ThiS is a small bacterial sulfur carrier protein used in thiamine biosynthesis. The site approached here is a loop and its neighboring strands and helix, where hydrophobic side chains lie among charged ones.

Target sequence: MIEITVNGNISNLDQPTSINEFLELKGFGDRSVAVAINSIVIRRTSFDETIINDGDVVEIVRPVGGGV

Starting antibody Fv: VH: QVQLVESGGGLVQPGGSLRLSCAASGLTLGDEYMNWVRQAPGKGLEWVSVIALRDKTFYADSVKGRFTISRHNSKNTLYLEMNSLRPEDTAVYYCARINMFLELAMDVWGQGTTVTVSS VL: DIQLTQSPSSLSASVGDRVTITCQASQDIDTAFNWYQQKPGKAPKLLIYDATSLHTGVPSRFSASGSGTDFTFTISSLQPEDIATYYCQHIDNKNKVVITFGGGTKVEIK

Predicted starting complex, target first:
């Protein structure tokens, strides 16, 4: 059981989880969002190998008008 | 439609200070991964500094401790405060957006502002 | 830190020629790698991101390949408007952010 922060809200996971697995659990399409862990944006090609661990601060960012 | 415009360059003596500005339109700077890249006369591109999400900042070793990157969200403006300037800081300074959706490539660049550090 | 060795530093070619530029990383950087074009007196422009992906609006004569340590950028048929300096670039974004550019390749028409 781990505790993380997602977009400023506390969330619990059963175990350390890859970014791709996490996005599937939360119902996101992986191509529609950017993900940062502890303020560091993770390249999409690294999503499978990057593990969210206890205490991580996760930001999920959606494209907006100026963000394309 | 997205545009970045740098200003604040000029001539300054060694040891002096300058503050560069980068005004943005067509994007909200507070939501962006932004950075400064410089180019000395006749030389290549050199990264200077980046401001990431939640205003976390990183610097090239050559400027660490002397330069400060920041932004002012209500003015939609990125800054580079440069102190203890040296002749080797002479360059055109560009601001650029690092696009989180293009694998962190720099897809939007300003036209640059020139800093000359000379006696 | 990662160093990028870009070759050649300059080249001259005729219109229609195939042009190849290489960039070598000091250690394995996967595909965290981009290419930029800078025309004289202008800001750089993104051509290729993630080692091989062509940015929107970039002509199809531009291409790139590579992964790991050896990266190649190609112009299949050089045009007069391709006179520029080309830069490779890497971003390291693990525990901190560090950005590195290659030394550049100046391309001229002979």
């Amino acid at each position: 059981m781990i505790e993380i922060t997602v977009n400023g809200n506390i969330s619990n996971l059963d175990q350390p989880t890859s970014i791709n697995e996490f996005l599937e659990l939360k119902g996101f399409g992986d191509r529609s969002v950017a993900v940062a862990i502890n303020s560091i944006v993770i390249r999409r090609t690294s999503f499978d190998e990057t593990i969210i661990n206890d205490g991580d601060v996760v930001e999920i960012v959606r494209p907006v008008g100026g963000g394309v | 439609q997205v545009q970045l415009v740098e200003s604040g360059g000029g001539l300054v003596q060694p040891g002096g200070s300058l503050r560069l500005s980068c005004a943005a339109s067509g994007l909200t700077l507070g939501d962006e991964y932004m950075n400064w890249v410089r180019q000395a006369p006749g030389k290549g591109l050199e990264w200077v500094s980046v401001i990431a999400l939640r205003d976390k900042t990183f610097y090239a070793d050559s400027v660490k401790g002397r330069f400060t990157i920041s932004r002012h969200n209500s003015k939609n403006t990125l800054y580079l405060e440069m102190n203890s300037l040296r002749p080797e800081d002479t360059a055109v300074y560009y601001c650029a957006r690092i696009n989180m959706f293009l694998e962190l490539a720099m897809d939007v660049w300003g036209q640059g502002t020139t800093v000359t550090v000379s006696s | 830190d990662i160093q990028l060795t870009q070759s050649p530093s300059s080249l001259s070619a005729s219109v229609g020629d195939r042009v190849t530029i290489t960039c070598q990383a000091s250690q394995d950087i996967d595909t965290a790698f981009n290419w930029y074009q800078q025309k004289p007196g202008k800001a750089p422009k993104l051509l290729i991101y993630d080692a091989t992906s062509l940015h929107t609006g970039v002509p199809s004569r531009f291409s790139a390949s590579g992964s790991g340590t050896d990266f190649t950028f190609t112009i299949s048929s050089l045009q007069p408007e391709d006179i520029a300096t080309y830069y490779c670039q890497h971003i390291d974004n693990k525990n901190k952010v560090v950005i590195t550019f290659g030394g550049g390749t100046k391309v001229e028409i002979k």

All structures and outcomes described here are computed predictions, not laboratory measurements. Antibody residues are marked HC (heavy chain) or LC (light chain) and numbered sequentially along each chain; unmarked residues belong to ThiS. Each candidate is built on the running best, initially the starting design.

What happens when HC F101Y is combined with LC T31L, A32V and N93D? Predicted binding diminishes sharply, and the candidate is dropped. HC Phe101, in CDR-H3, normally nestles against Val33, Ala34, Val61, Arg62 and Pro63, a largely nonpolar patch that may not accommodate a hydroxyl. LC Thr31 grazes Arg43 and Thr45, LC Ala32 rests against Arg43, and LC Asn93 hydrogen-bonds to the Val41 backbone. The candidate cannot be placed reliably on ThiS, and no single substitution can be blamed.

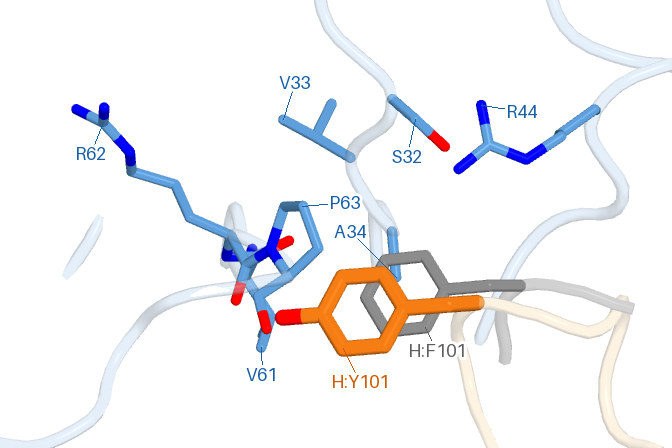
HC F101Y near ThiS Val33, Ala34, Val61 and Pro63, with the old side chain gray, the new one orange and target residues blue. The close-ups each come from a single predicted structure, whose polar contacts are dashed; a bond that most other predictions lack is treated as absent in the text.

What about LC N95G, in CDR-L3? Predicted binding is essentially unchanged, so the starting design stays. Neither asparagine nor glycine holds a steady contact here, although HC Leu53 picks up packing against Ser39.

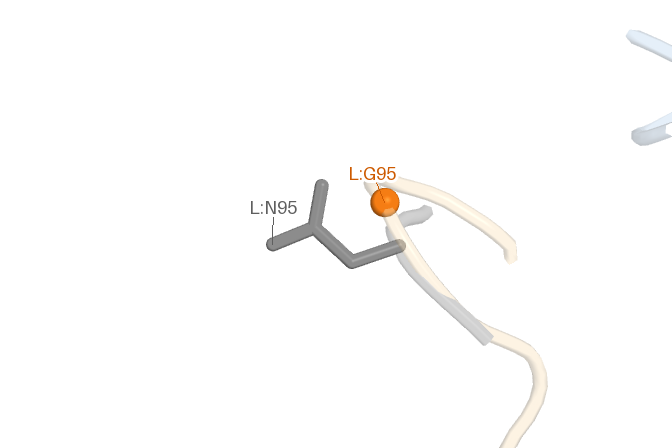
LC N95G, with no ThiS residue close enough to draw.

How does HC R54T, in CDR-H2, fare? It is predicted to diminish binding and is not kept. The arginine forms a salt bridge with Glu59. Threonine is short and uncharged, so losing that pairing is the likely cause, though there is no dependable pose to inspect.

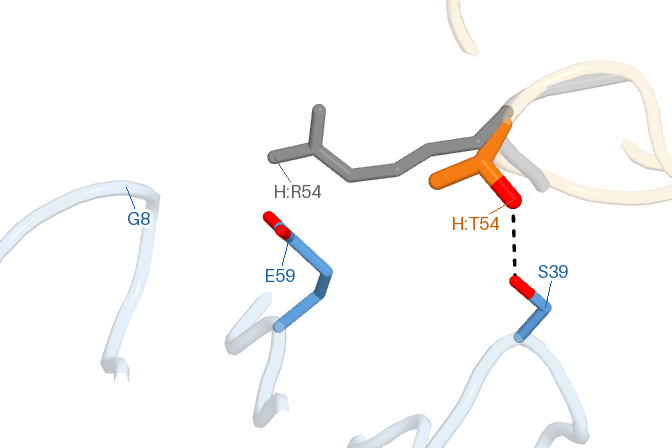
HC R54T with ThiS Gly8, Ser39 and Glu59.

What comes of HC N99L and F101V together with LC D50Y and N93M? This set is predicted to diminish binding greatly and is discarded without a trustworthy pose. HC Asn99 only brushes Gly67, but the other positions are more involved. The candidate gives up the HC Phe101 ring, the salt bridge from LC Asp50 to Arg43, and the LC Asn93 amide that bonds to the Val41 backbone. Any of these could matter.

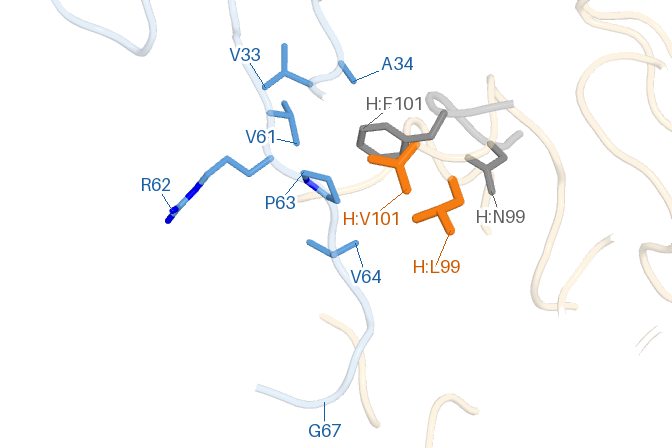
HC F101V and N99L with ThiS Val33, Ala34, Val61, Pro63 and Gly67.

Suppose HC L29I and Y33D arrive with LC F33L and N95G? Together they are predicted to boost binding, and this becomes the running best. In CDR-H1, HC Tyr33 packed against Val41, which the aspartate only skims. HC position 29 and LC position 33 make no steady target contact before or after, while LC Gly95 now grazes Ile40.

The gains appear elsewhere: HC Leu53 packs against Ser39 and hydrogen-bonds to it through its own backbone, and HC Met100 reaches Val61. The loops may be settling differently, but credit belongs to the group, since only LC N95G has been tried alone, to little effect.

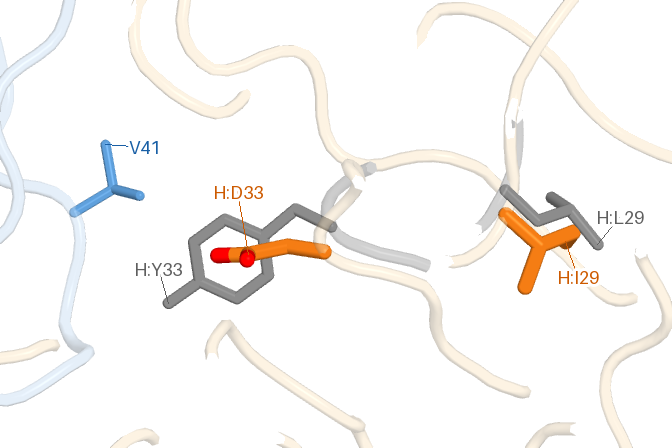
HC Y33D and L29I with ThiS Val41.

Where do HC L53I, F58L and F101L plus LC A32G lead? Modelled binding diminishes steeply, no reliable pose emerges, and the running best stands. Each substitution alters an existing contact: HC Leu53 with Ser39, HC Phe58 with Ile40, HC Phe101 with its nonpolar patch, and LC Ala32 with Arg43. The replacements add no polar groups, which suggests that size and shape matter as well as hydrophobicity.

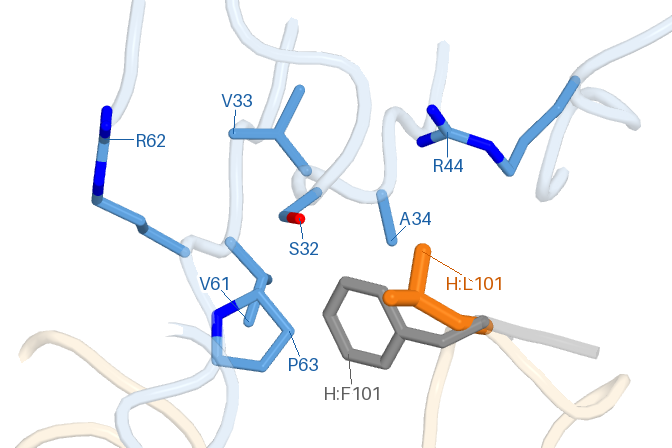
HC F101L among ThiS Val33, Ala34, Val61, Arg62 and Pro63.

Does LC S53T, in CDR-L2, make a difference? Predicted binding stays about level, and the substitution is left behind. Neither serine nor threonine steadily touches ThiS, so the added methyl group presumably has little to act on.

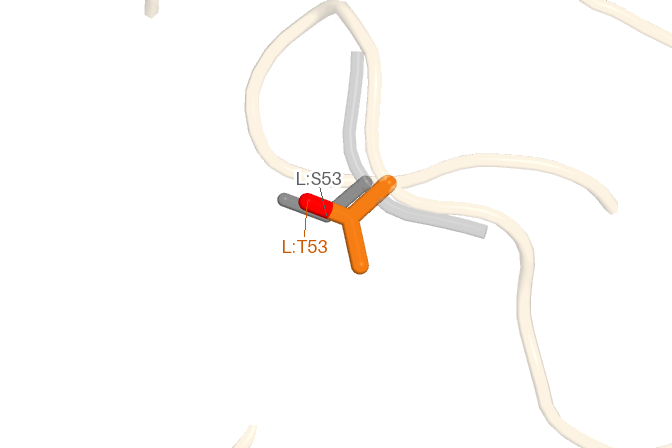
LC S53T, with no ThiS residue near enough to show.

And HC V108P, at the end of CDR-H3? The prediction hardly moves, so valine stays. Neither residue has a lasting target contact. Salt bridges from HC Glu103 to Arg43 and from LC Lys94 to Glu49 disappear, hinting that these particular pairings contribute little.

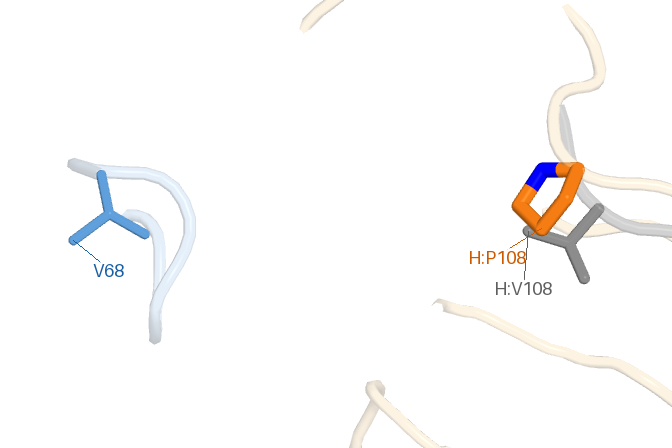
HC V108P with ThiS Val68.

What follows from HC L53Y and L102G with LC D50E and N93A? Binding is predicted to diminish severely, and the candidate, which has no convincing pose, is set aside. Tyrosine adds bulk where HC Leu53 meets Ser39, and glutamate lengthens the acid paired with Arg43. Alanine cannot reproduce the side-chain hydrogen bond of LC Asn93, which also packs against Ile40. HC Leu102 has no steady contact, though glycine could loosen CDR-H3. These possible effects cannot be separated.

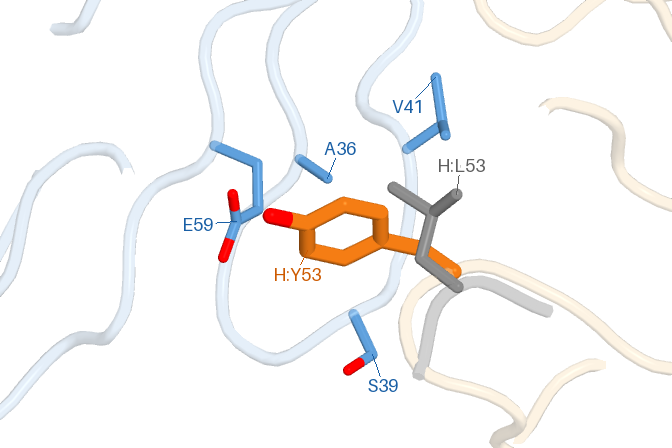
HC L53Y laid onto the earlier design's pose, with ThiS Ala36, Ser39, Val41 and Glu59.

What does HC F101V do on its own? It is predicted to diminish binding drastically, so phenylalanine stays. With valine, the antibody no longer finds a credible pose. A short, branched side chain probably cannot span the surface from Val33 and Ala34 across to Val61, Arg62 and Pro63 as the broad ring does. This isolates HC Phe101 as important, consistent with the earlier combinations that replaced it.

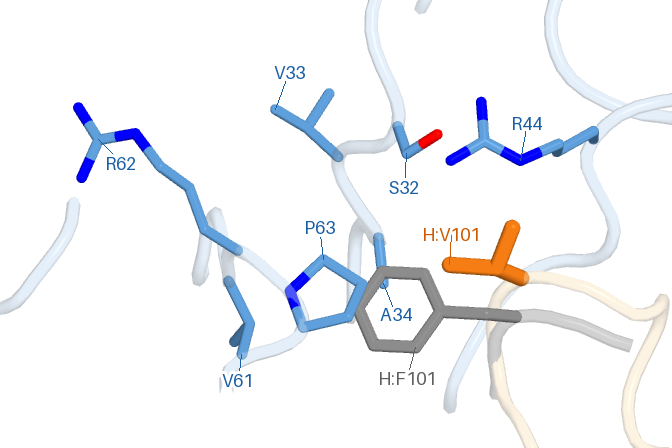
HC F101V facing ThiS Val33, Ala34, Val61, Arg62 and Pro63.

How about HC D33F, M100Y and E103Q alongside LC G95M? The result is a large predicted loss of binding, and none is kept. HC Met100 lies against Ala34, Val41 and Val61, where a rigid tyrosine may fit less well. HC Glu103 bonds to the Arg44 backbone and pairs with Arg43, using a charge that glutamine lacks. HC Asp33 and LC Gly95, which only skim Val41 and Ile40 respectively, both gain bulk. Without a reliable pose, the cause remains open.

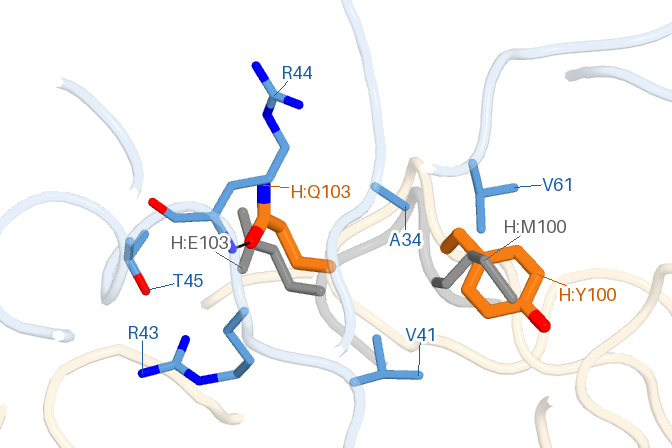
HC M100Y and E103Q with ThiS Ala34, Val41, Arg43, Arg44 and Val61.

Does LC V97I, in CDR-L3, change anything? It is predicted to boost binding and joins the running best. Both side chains pack against Ile40, so there is no new partner to explain the gain. Isoleucine's extra carbon may simply fill that hydrophobic contact more snugly.

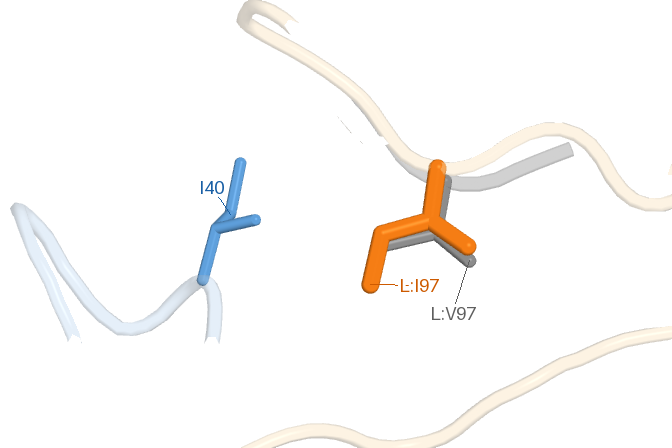
LC V97I beside ThiS Ile40.

What is the effect of HC L104Y, in CDR-H3? Computed binding diminishes sharply, and leucine is retained. It sits against Val41 and Arg43, where a larger ring tipped with a hydroxyl may not fit. The tyrosine candidate yields no pose firm enough to confirm this.

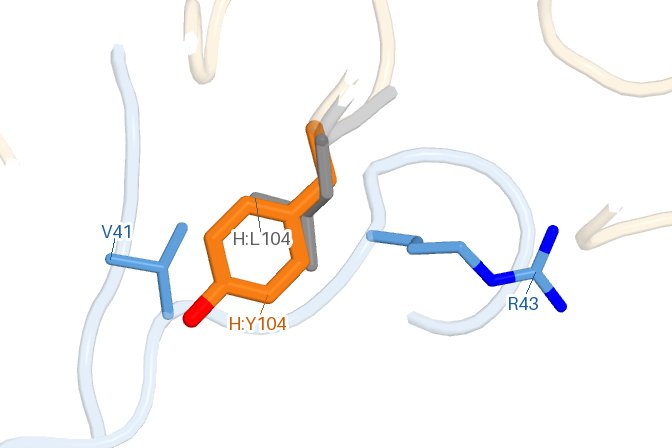
HC L104Y with ThiS Val41 and Arg43.

How do HC L53F and F101V perform with LC D50S and I97T? They are predicted to diminish binding greatly, leave the pose uncertain and are dropped. HC F101V was already very damaging alone, so little can be learned about its companions. They add a ring beside Ser39 and Val41, remove a charge facing Arg43, and put a polar group at the Ile40 contact.

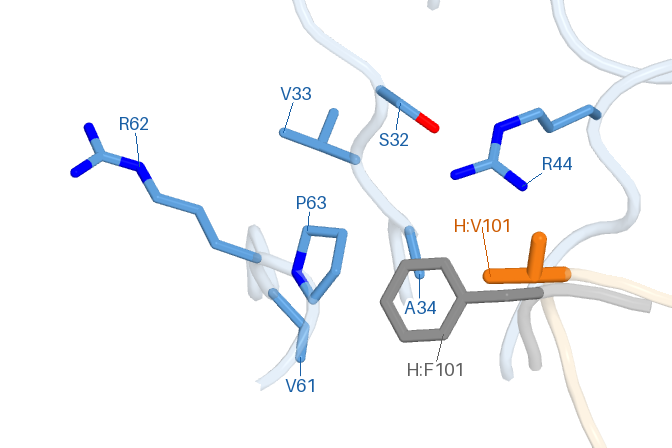
HC F101V laid onto the earlier design's pose, with ThiS Val33, Ala34, Val61 and Pro63.

What happens with LC N93E, in CDR-L3? The substitution is predicted to boost binding and is carried forward. Asparagine packed against Ile40 and hydrogen-bonded to the Val41 backbone. Glutamate gives up that bond but lies along Ile40, Ile42 and Arg43, hydrogen-bonds to Ser46 and the Arg43 backbone, and forms a salt bridge with Arg43. Its reach and charge together seem to suit this spot, even though LC Lys94 now sits near the similarly charged Arg43. Aspartate, methionine and alanine appeared here only in combinations, so they offer no clean comparison.

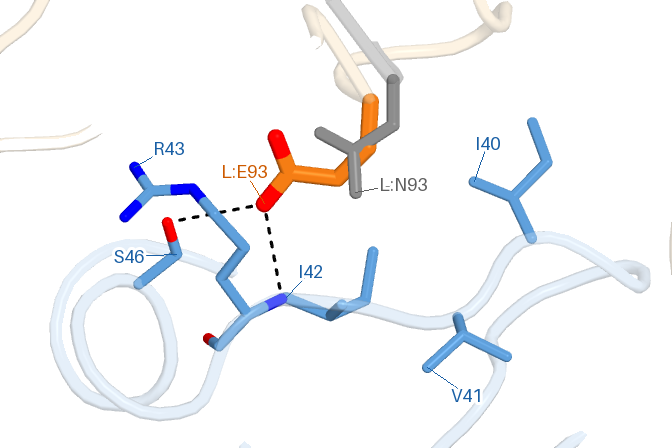
LC N93E with ThiS Ile40, Val41, Ile42, Arg43 and Ser46.

That candidate is the overall best, carrying HC L29I and Y33D with LC F33L, N93E, N95G and V97I. It is predicted to bind far better than the starting design, and its interface is modelled with confidence.

Final design: VH: QVQLVESGGGLVQPGGSLRLSCAASGLTIGDEDMNWVRQAPGKGLEWVSVIALRDKTFYADSVKGRFTISRHNSKNTLYLEMNSLRPEDTAVYYCARINMFLELAMDVWGQGTTVTVSS VL: DIQLTQSPSSLSASVGDRVTITCQASQDIDTALNWYQQKPGKAPKLLIYDATSLHTGVPSRFSASGSGTDFTFTISSLQPEDIATYYCQHIDEKGKIVITFGGGTKVEIK

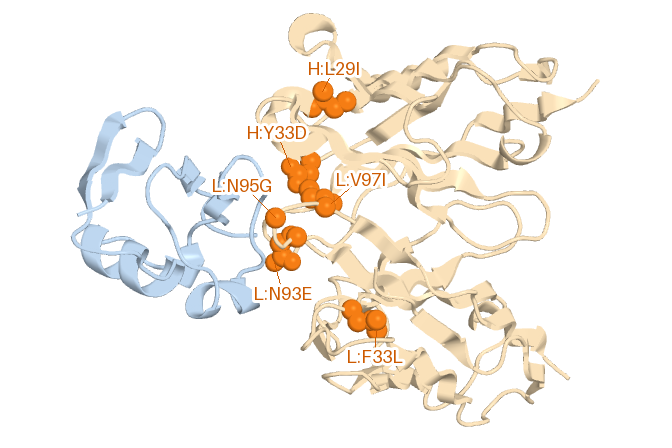
The whole final complex, with ThiS pale blue, the antibody pale orange and side chains that differ from the start as orange spheres.

So what does ThiS want from a binder? The predictions favor a closely fitted hydrophobic center: phenylalanine at HC 101 on the patch around Val33 and Pro63, leucine at HC 104 against Val41 and Arg43, and isoleucine at LC 97 on Ile40. HC Leu53, HC Phe58 and HC Met100 extend that packing, though none is tested alone.

Around this center, they favor complementary charges: arginine at HC 54 for Glu59, and glutamate at LC 93 for Arg43, which LC Asp50 also engages. Single substitutions at positions without steady contacts change little. The moves the predictions argue against most clearly are shrinking the HC Phe101 ring, putting a bulky tyrosine at HC 104 and removing the positive charge that faces Glu59.